# Editing a nanobody against a Desulfovibrionaceae PAS domain-containing protein

A leucine in a loop of the target, a PAS domain-containing protein from Desulfovibrionaceae, meets basic, acidic and hydrophobic side chains from the starting nanobody's third binding loop, CDR3.

Target sequence: MEQTLVTPQILDAFHLMWDLHPGPVMLVRANREIVAVNTTGKELGIPAGAKCFSLAGRESVCKHCQANAALSEGKARRAGSYAESLGGFVDGYWTPLAGVPGLYLHYGNNISEYVRPELLVPTAD

Starting binder: EVQLVESGGGLVQPGGSLTLSCAASGSISSIHIMAWYRQAPGKKRELVAGIDSEGMTNYMDSVKGRFTISRDNAKNSVYLQMNSLRAEDTAVYYCAAIRFDLGGFFLAYRYWGQGTLVTVSS

Modelled complex:
């Protein structure tokens, strides 16, 4: 079994760049372990060490998760979708760290006020 | 709709202990994180401790090692054991239930209890 080494330098860089970001941002392993959370995410109660899918009450990887594709391609994945339980539209990202295999940023922006009303409904899937 | 009822607050001397309890009811099947926040007079409400449905915990630095959050999923209840209390722990403590969507981290909604006062004073 192999896990990506998360160095203090990686953690310092993550917090330097993201702690003032107004939304929750997570640094996540390929196995979905949350290894770091920015200040906003901590204030929302997101625990480091948890699996990201457990925050949504799941026991396994979410159906629409783009993390594996982002990691294998070495490119950010982006998806907008309607957040059914909260009634908003989110522009979400899975962004691999350059030169650090098996590690990605996961975050999203609530853009509900900017989207056409047709997007504020559940999508068929 | 989620309702949260806190209990267990009171007056305690420095170095003392208290246990806070919070019972959740209503539409609770979608609640994945429960947490305790606190708000001292004139200050922002701040996260003290959180626990997810799998028992994974997180604590603010100033309470780590002194406070323990625990959860009884069968009773839909969360507890905060507070040991080695200090004057700066004086605050109204709020139970919160936190729902996330789209993988649990893009949007969050917090349901709040009414609060329970903890006063640490000699």
């Amino acid at each position: 079994m192999e896990q990506t080494l998360v160095t203090p330098q990686i953690l310092d860089a993550f917090h330097l760049m993201w702690d003032l970001h107004p939304g929750p941002v997570m640094l996540v392993r390929a196995n979905r372990e949350i290894v770091a959370v920015n200040t906003t995410g901590k204030e929302l109660g997101i625990p480091a060490g948890a699996k990201c899918f457990s925050l949504a009450g799941r026991e396994s990887v979410c159906k629409h998760c783009q993390a594996n594709a982002a990691l294998s391609e070495g490119k950010a994945r982006r998806a907008g979708s309607y957040a059914e339980s909260l009634g908003g539209f989110v522009d979400g990202y899975w962004t691999p760290l350059a030169g650090v295999p098996g590690l990605y940023l996961h975050y999203g922006n609530n853009i509900s006020e900017y989207v056409r009303p047709e997007l504020l409904v559940p999508t068929a899937d | 709709e989620v309702q949260l009822v806190e209990s267990g607050g009171g007056l305690v001397q420095p170095g003392g202990s208290l246990t806070l309890s919070c019972a959740a009811s209503g539409s609770i099947s979608s609640i994945h994180i429960m947490a305790w926040y606190r708000q001292a007079p004139g200050k922002k409400r701040e996260l003290v401790a959180g626990i997810d449905s799998e028992g994974m915990t997180n604590y603010m630095d100033s309470v780590k090692g002194r406070f323990t959050i625990s959860r009884d999923n069968a009773k839909n209840s969360v507890y905060l054991q507070m040991n080695s209390l200090r004057a700066e722990d004086t605050a109204v403590y709020y139970c919160a239930a936190i729902r996330f969507d789209l993988g649990g981290f893009f949007l969050a909604y917090r349901y709040w209890g009414q609060g329970t006062l903890v006063t640490v004073s000699s």

This leucine is target Leu86. CDR3 also reaches nearby strands, while CDR1 rests against target Leu55 and CDR2 against the loop around target Pro47. Numbering runs sequentially along each chain, without an antibody scheme. All structures and effects described here are computational predictions of the interface, not measurements. Each design edits the parent, the best binder so far.

Design 1. Ile33→Val/Leu107→Asn alters a CDR1 contact with target Leu55 and a CDR3 contact with target Leu86, Gly88, Val90 and Asn110. The pair is predicted to underperform the parent by far. No reliable pose emerges. Reduced hydrophobic surface may be responsible, but the edits cannot be separated.

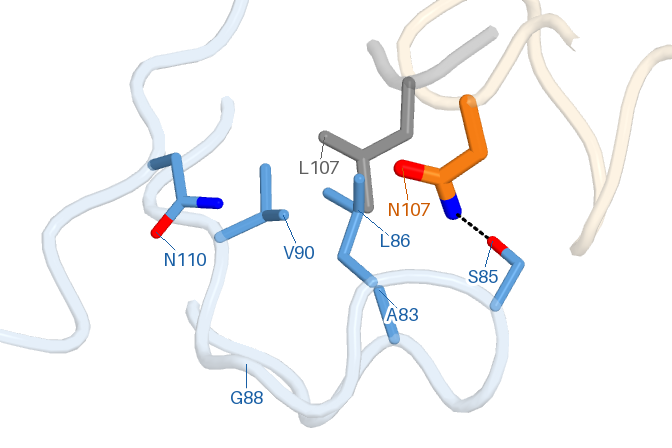
Leu107→Asn near target Leu86, Val90 and Asn110, with the old side chain gray, the new one orange and target residues blue. The close-ups each come from a single predicted structure, whose polar contacts are dashed; the text follows the consensus of the predictions, so the two can differ.

Design 2. Asp101→Asn/Gly104→Arg changes CDR3, where the aspartate hydrogen-bonds to target Ser85 and the glycine grazes target Ala56. This form is expected to grip far less tightly. Its placement is uncertain, and either the lost carboxylate or the bulky new cation could be the cause.

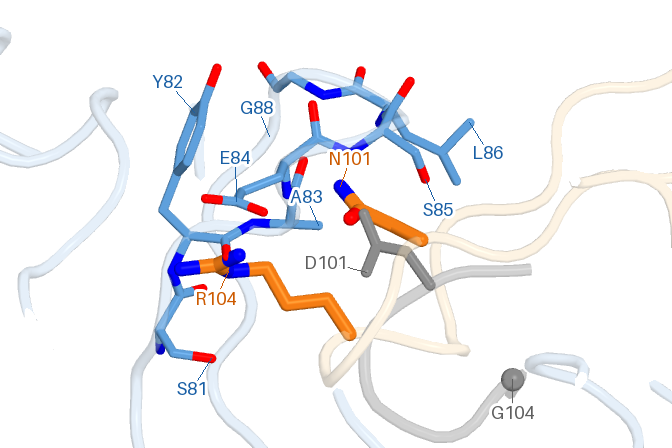
Asp101→Asn/Gly104→Arg laid onto the parent's pose, beside target Ser81 through Gly88.

Design 3. Gly104→Arg/Phe106→Thr replaces the same glycine and a phenylalanine lying on target Val90, Gly92 and His106 through Gly108. Predicted affinity falls sharply, again without a dependable pose. The arginine shared with design 2 is a suspect, though it is not tested alone.

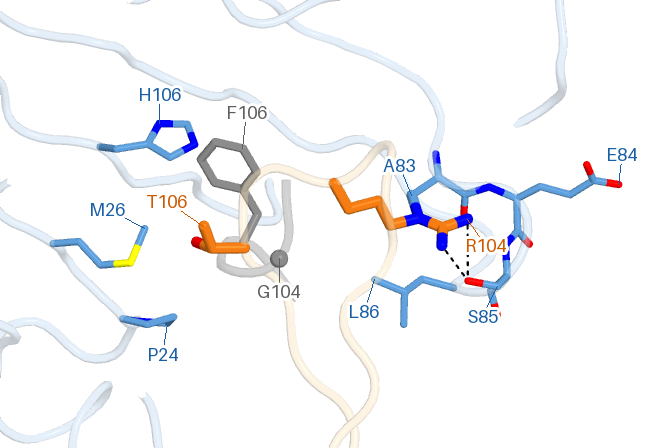
Gly104→Arg/Phe106→Thr with target Pro24, Met26, Leu86 and His106.

Design 4. Glu54→Ser/Gly104→Tyr edits that glycine and a CDR2 glutamate with no stable partner. The modelled binder holds about as well as the parent, which is retained. Tyr104 only brushes target Ser81 and Ala83, and contacts elsewhere with target Pro47 and Asn110 lapse. Bulk at 104 appears tolerable.

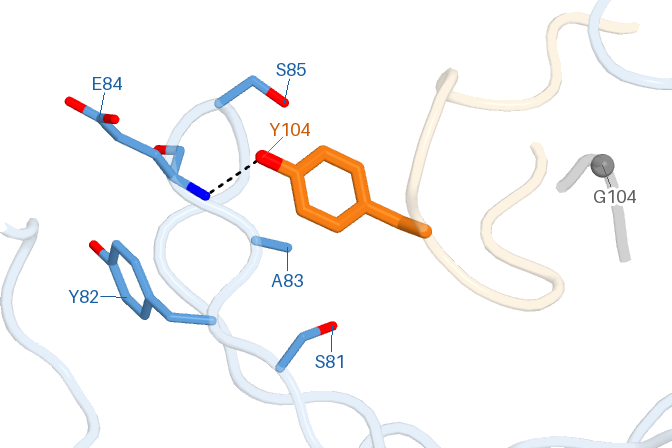
Gly104→Tyr near target Ser81 and Ala83, with the parent laid onto the new pose.

Design 5. Leu102→His/Arg110→Tyr changes a CDR3 leucine without lasting contacts and an arginine that skims target Glu43 and Leu44. Binding is predicted to go down. No pose is trustworthy, and the sparse original contacts do not explain the loss.

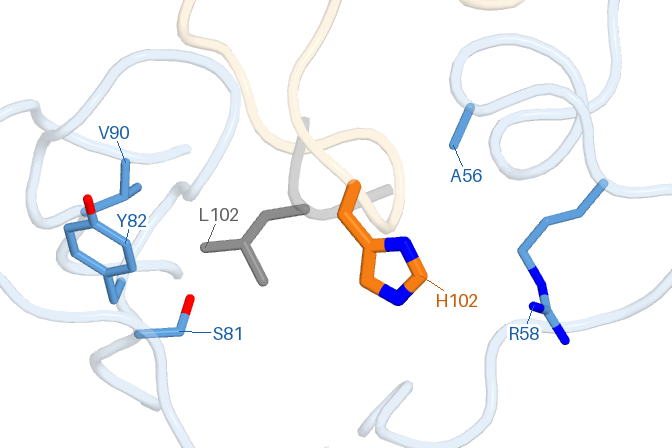
Leu102→His with target Ala56, Arg58 and Tyr82.

Design 6. Asn58→Asp places a charge where CDR2 rests on target Pro47. In the prediction it underperforms the parent, and its position is unresolved. Because the shape hardly changes, the likely cost is putting a carboxylate against a nonpolar ring and backbone carbonyls.

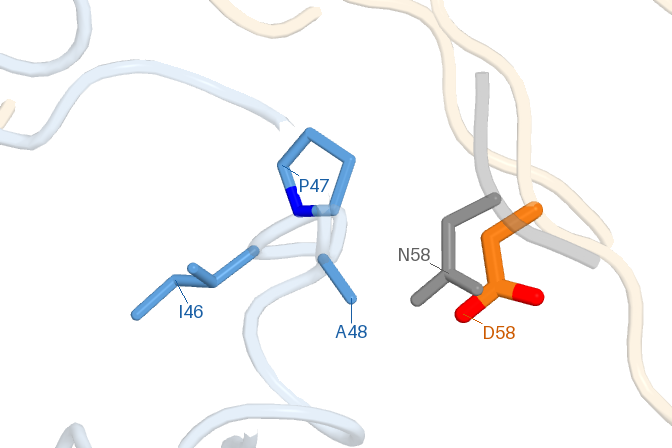
Asn58→Asp beside target Ile46, Pro47 and Ala48.

Design 7. Glu54→Gly/Met56→Phe replaces the unengaged glutamate and a methionine covering target Pro47, Gly49 and Ala50. This form has a tighter predicted grip and becomes the parent. Phe56 covers the same residues, Gly54 stays free, and binder Asn58 gains a hydrogen bond to the target Lys42 backbone. A flat ring may suit this patch of small residues, or glycine may let CDR2 settle.

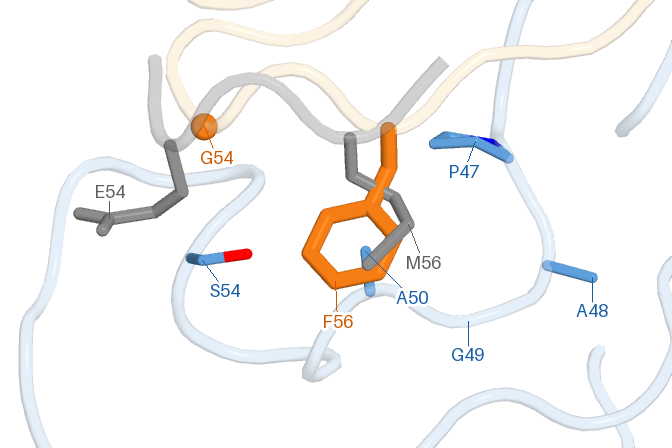
Glu54→Gly/Met56→Phe with target Pro47 through Ala50.

Design 8. Asn58→Thr removes an amide that touches target Pro47 and hydrogen-bonds to the backbone of target Lys42 and Ile46. The edit raises computed affinity and is carried forward. Thr58 sits against target Gly45, and binder Lys64 approaches the like-charged target Lys42. A compact side chain's fit against glycine may outweigh the lost bonds.

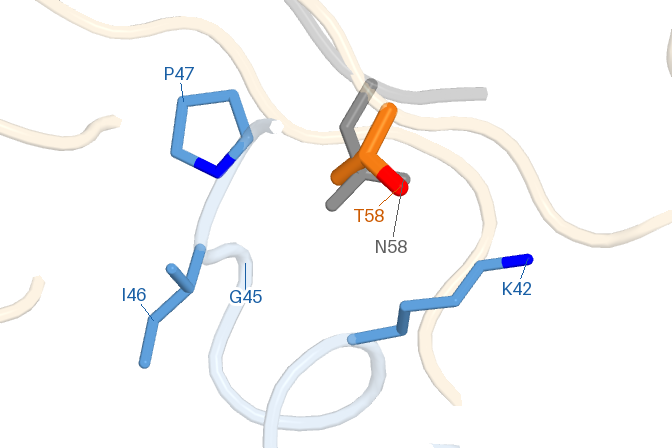
Asn58→Thr with target Lys42, Gly45 and Pro47.

Design 9. Thr58→Val/Leu102→Asp changes that threonine and a leucine now touching target Ala56, Arg58 and Cys62. Predicted binding resembles the parent's, so neither edit is kept. Val58 contacts target Lys42, Gly45 and Pro47, and Asp102 forms a salt bridge with target Arg58. Binder Asp101 loses hydrogen bonds to the target backbone, possibly offsetting these gains.

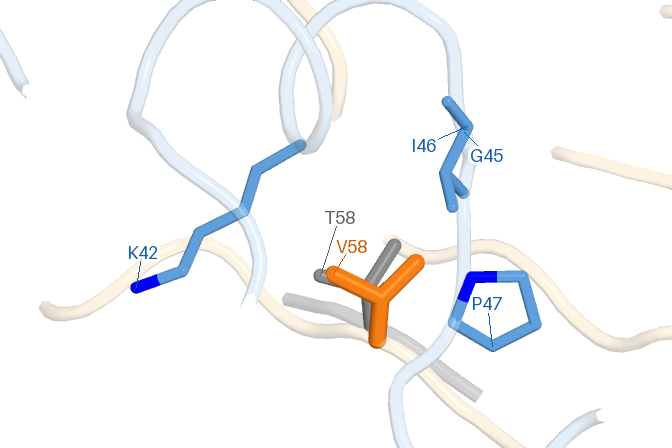
Thr58→Val with target Lys42, Gly45 and Pro47.

Design 10. Phe106→His/Leu107→Ser replaces a ring on target Pro24 and His106 through Gly108, and a leucine whose partners include target Leu86 and Val90. Binding is expected to stay roughly flat, and the parent stands. Binder His106 meets target Val90, while Ser107 hydrogen-bonds to target Ser85, perhaps compensating for lost packing.

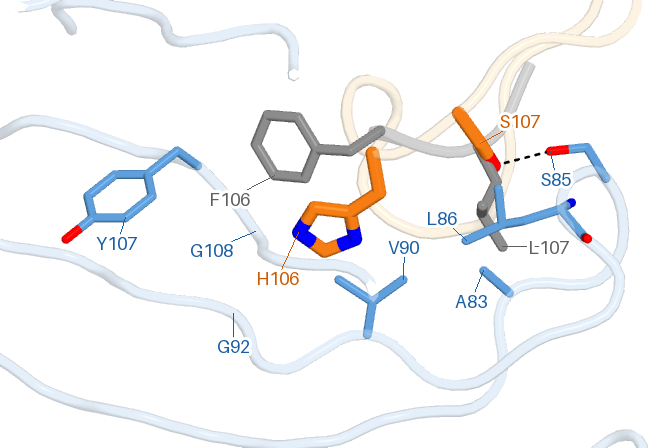
Phe106→His/Leu107→Ser with target Ser85, Leu86, Val90 and Gly108.

Design 11. Phe106→Thr/Tyr109→Lys replaces the same ring and a CDR3 tyrosine in glancing contact with target Leu86. The pair is predicted to outperform the parent and is adopted. Thr106 lies along target Gly108 through Asn110, hydrogen-bonding to the Gly108 backbone. Lys109 leans on target Leu86, and binder Phe105 gains target Leu55. A small hydroxyl side chain plausibly suits the strand, although either edit could contribute. The result also strengthens the case against Arg104 in design 3.

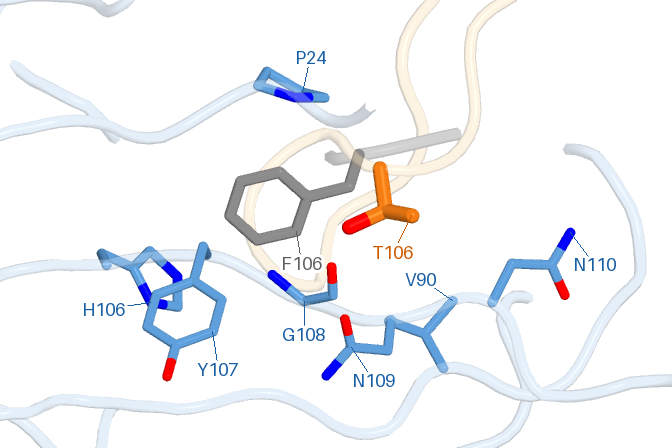
Phe106→Thr beside target His106 through Asn110.

Design 12. Arg99→Thr/Gly104→Lys edits a CDR3 arginine on target Leu86 and the glycine, now lightly touching target Pro24 and His106 through Gly108. This form grips less tightly in the model. Thr99 has no steady partner, Lys104 meets target Val90, and binder Asp101 loses its bond to the target Leu86 backbone. As with arginine, positive charge at 104 may suit these largely nonpolar surroundings poorly.

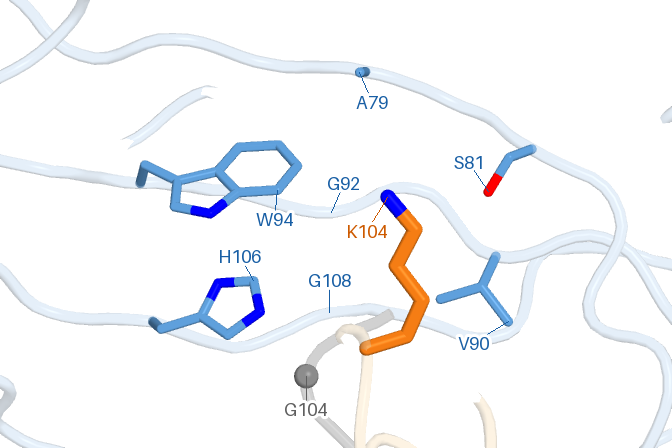
Gly104→Lys with target Val90, Trp94 and His106.

Design 13. His32→Ile replaces a CDR1 ring spanning target Leu55, Ala56 and Gly57. Predicted affinity stays near baseline, and the edit is not kept. Ile32 retains only Leu55, suggesting that the other contacts add little.

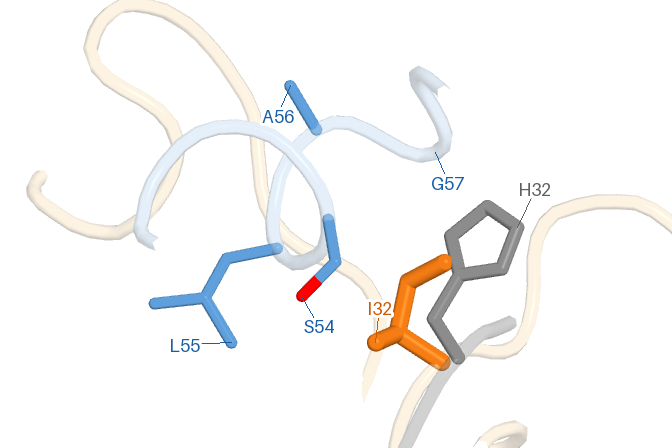
His32→Ile beside target Ser54 through Gly57.

Design 14. Arg99→Ser shortens a side chain lying on target Leu86. The design is computed to bind much like the parent, which remains. Ser99 scarcely reaches Leu86, and neighbouring CDR3 contacts rearrange. The arginine seems dispensable, which points toward Lys104 as the liability in design 12.

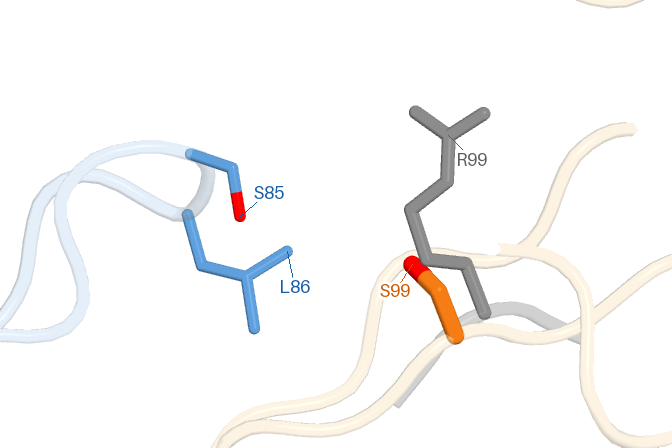
Arg99→Ser with target Ser85 and Leu86.

Design 15. Ile98→Val/Asp101→Lys changes an isoleucine grazing target Leu44 and the aspartate bonded to the backbone of target Ser85 and Leu86. Predicted binding goes down. Val98 remains marginal, while Lys101 touches target Ala83 and Leu86 without those bonds. Lysine's inability to accept hydrogen bonds from backbone amides is the likelier cause.

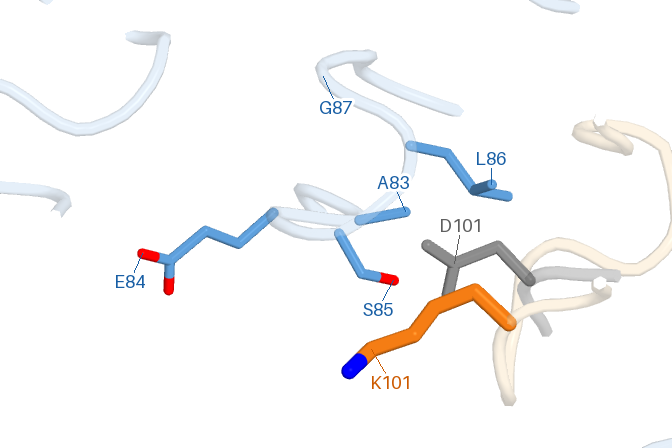
Asp101→Lys beside target Ala83 through Gly87.

Design 16. Phe56→Val/Arg99→Gln alters the cover over target Pro47, Gly49 and Ala50 and the arginine on target Leu86. The pair roughly matches the parent in prediction and is set aside. Both residues keep those partners, and Gln99 adds a hydrogen bond to target Ser85. A ring at 56 appears unnecessary in this combination.

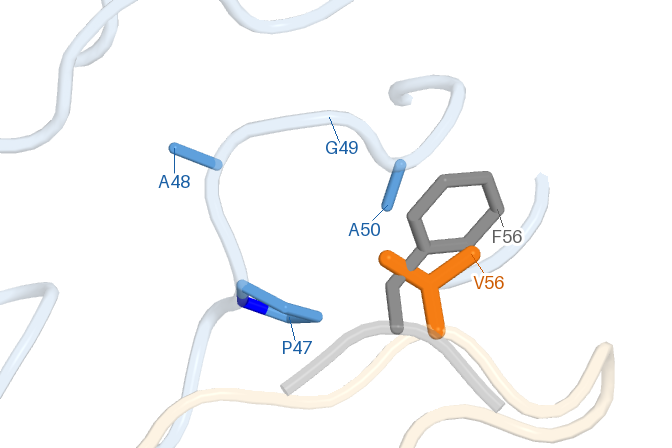
Phe56→Val with target Pro47 through Ala50.

Design 17. Phe56→Trp/Thr58→Tyr enlarges that cover and the threonine on target Gly45 and Pro47. The expected grip is far weaker. Both keep their partners, and Tyr58 bonds to the target Gly45 backbone. However, binder Ile33 loses target Gly45 and Ile46, and binder Asp52 loses target Pro47. The larger rings may wedge these neighbours away.

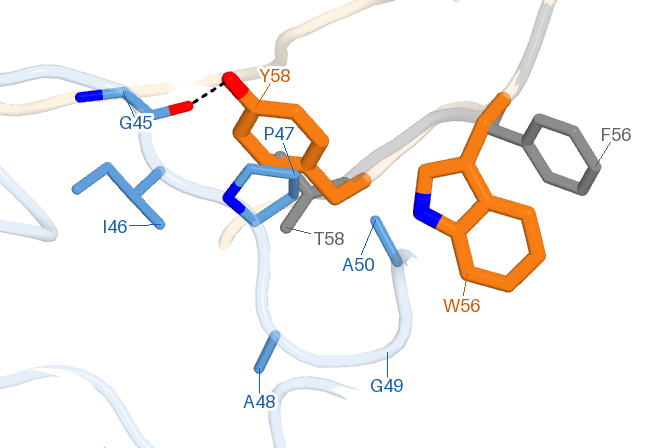
Phe56→Trp/Thr58→Tyr beside target Gly45 through Ala50, with the parent laid onto the new pose.

Design 18. Thr57→Met/Thr58→Trp replaces the same threonine and its neighbour, which brushes target Pro47 and Ala48. The edits greatly lower predicted affinity. Met57 is unengaged, Trp58 touches only target Pro47, and binder Ile33 and Asp52 lose the same contacts as in design 17. Bulk at 58 is the probable common cause.

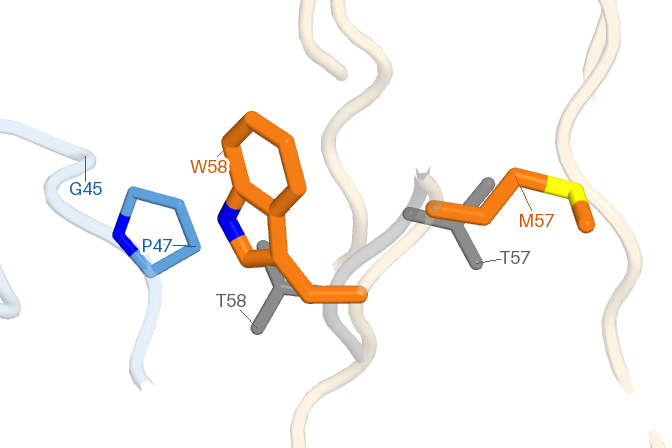
Thr57→Met/Thr58→Trp near target Gly45 and Pro47, with the parent laid onto the new pose.

Design 11 is the best overall, carrying Glu54→Gly/Met56→Phe/Asn58→Thr/Phe106→Thr/Tyr109→Lys. It is predicted to bind far better than the starting nanobody, with a confidently modelled interface.

Final binder: EVQLVESGGGLVQPGGSLTLSCAASGSISSIHIMAWYRQAPGKKRELVAGIDSGGFTTYMDSVKGRFTISRDNAKNSVYLQMNSLRAEDTAVYYCAAIRFDLGGFTLAKRYWGQGTLVTVSS

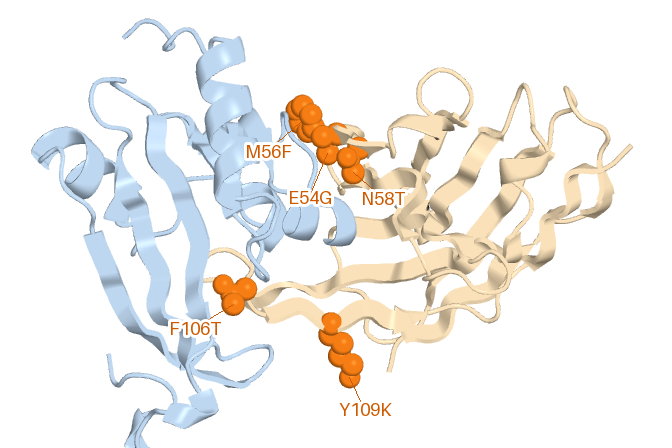
The final complex, with the target pale blue, the binder pale orange and side chains that differ from the start as orange spheres.

The predictions favor a binder that lies close against the target's Gly45 to Ala50 loop, with a compact, uncharged residue at binder position 58 and a hydrophobic one at 56. Threonine at 58 is the only improvement isolated by a single edit. Binder Ile33, Phe100 and Phe105 supply hydrophobic packing around target Ile46, although none is tested alone.

In CDR3, the favored arrangement has Asp101 bonding to the backbone of target Ser85 and Leu86, Thr106 bonding to the strand at target Gly108, and the aliphatic portions of Leu107 and Lys109 against target Leu86. Binder positions 32 and 99 appear more forgiving. The predictions argue against aspartate at 58 and, on the evidence of paired edits, against large aromatics at 58, positive charge at 104 and loss of the carboxylate at 101.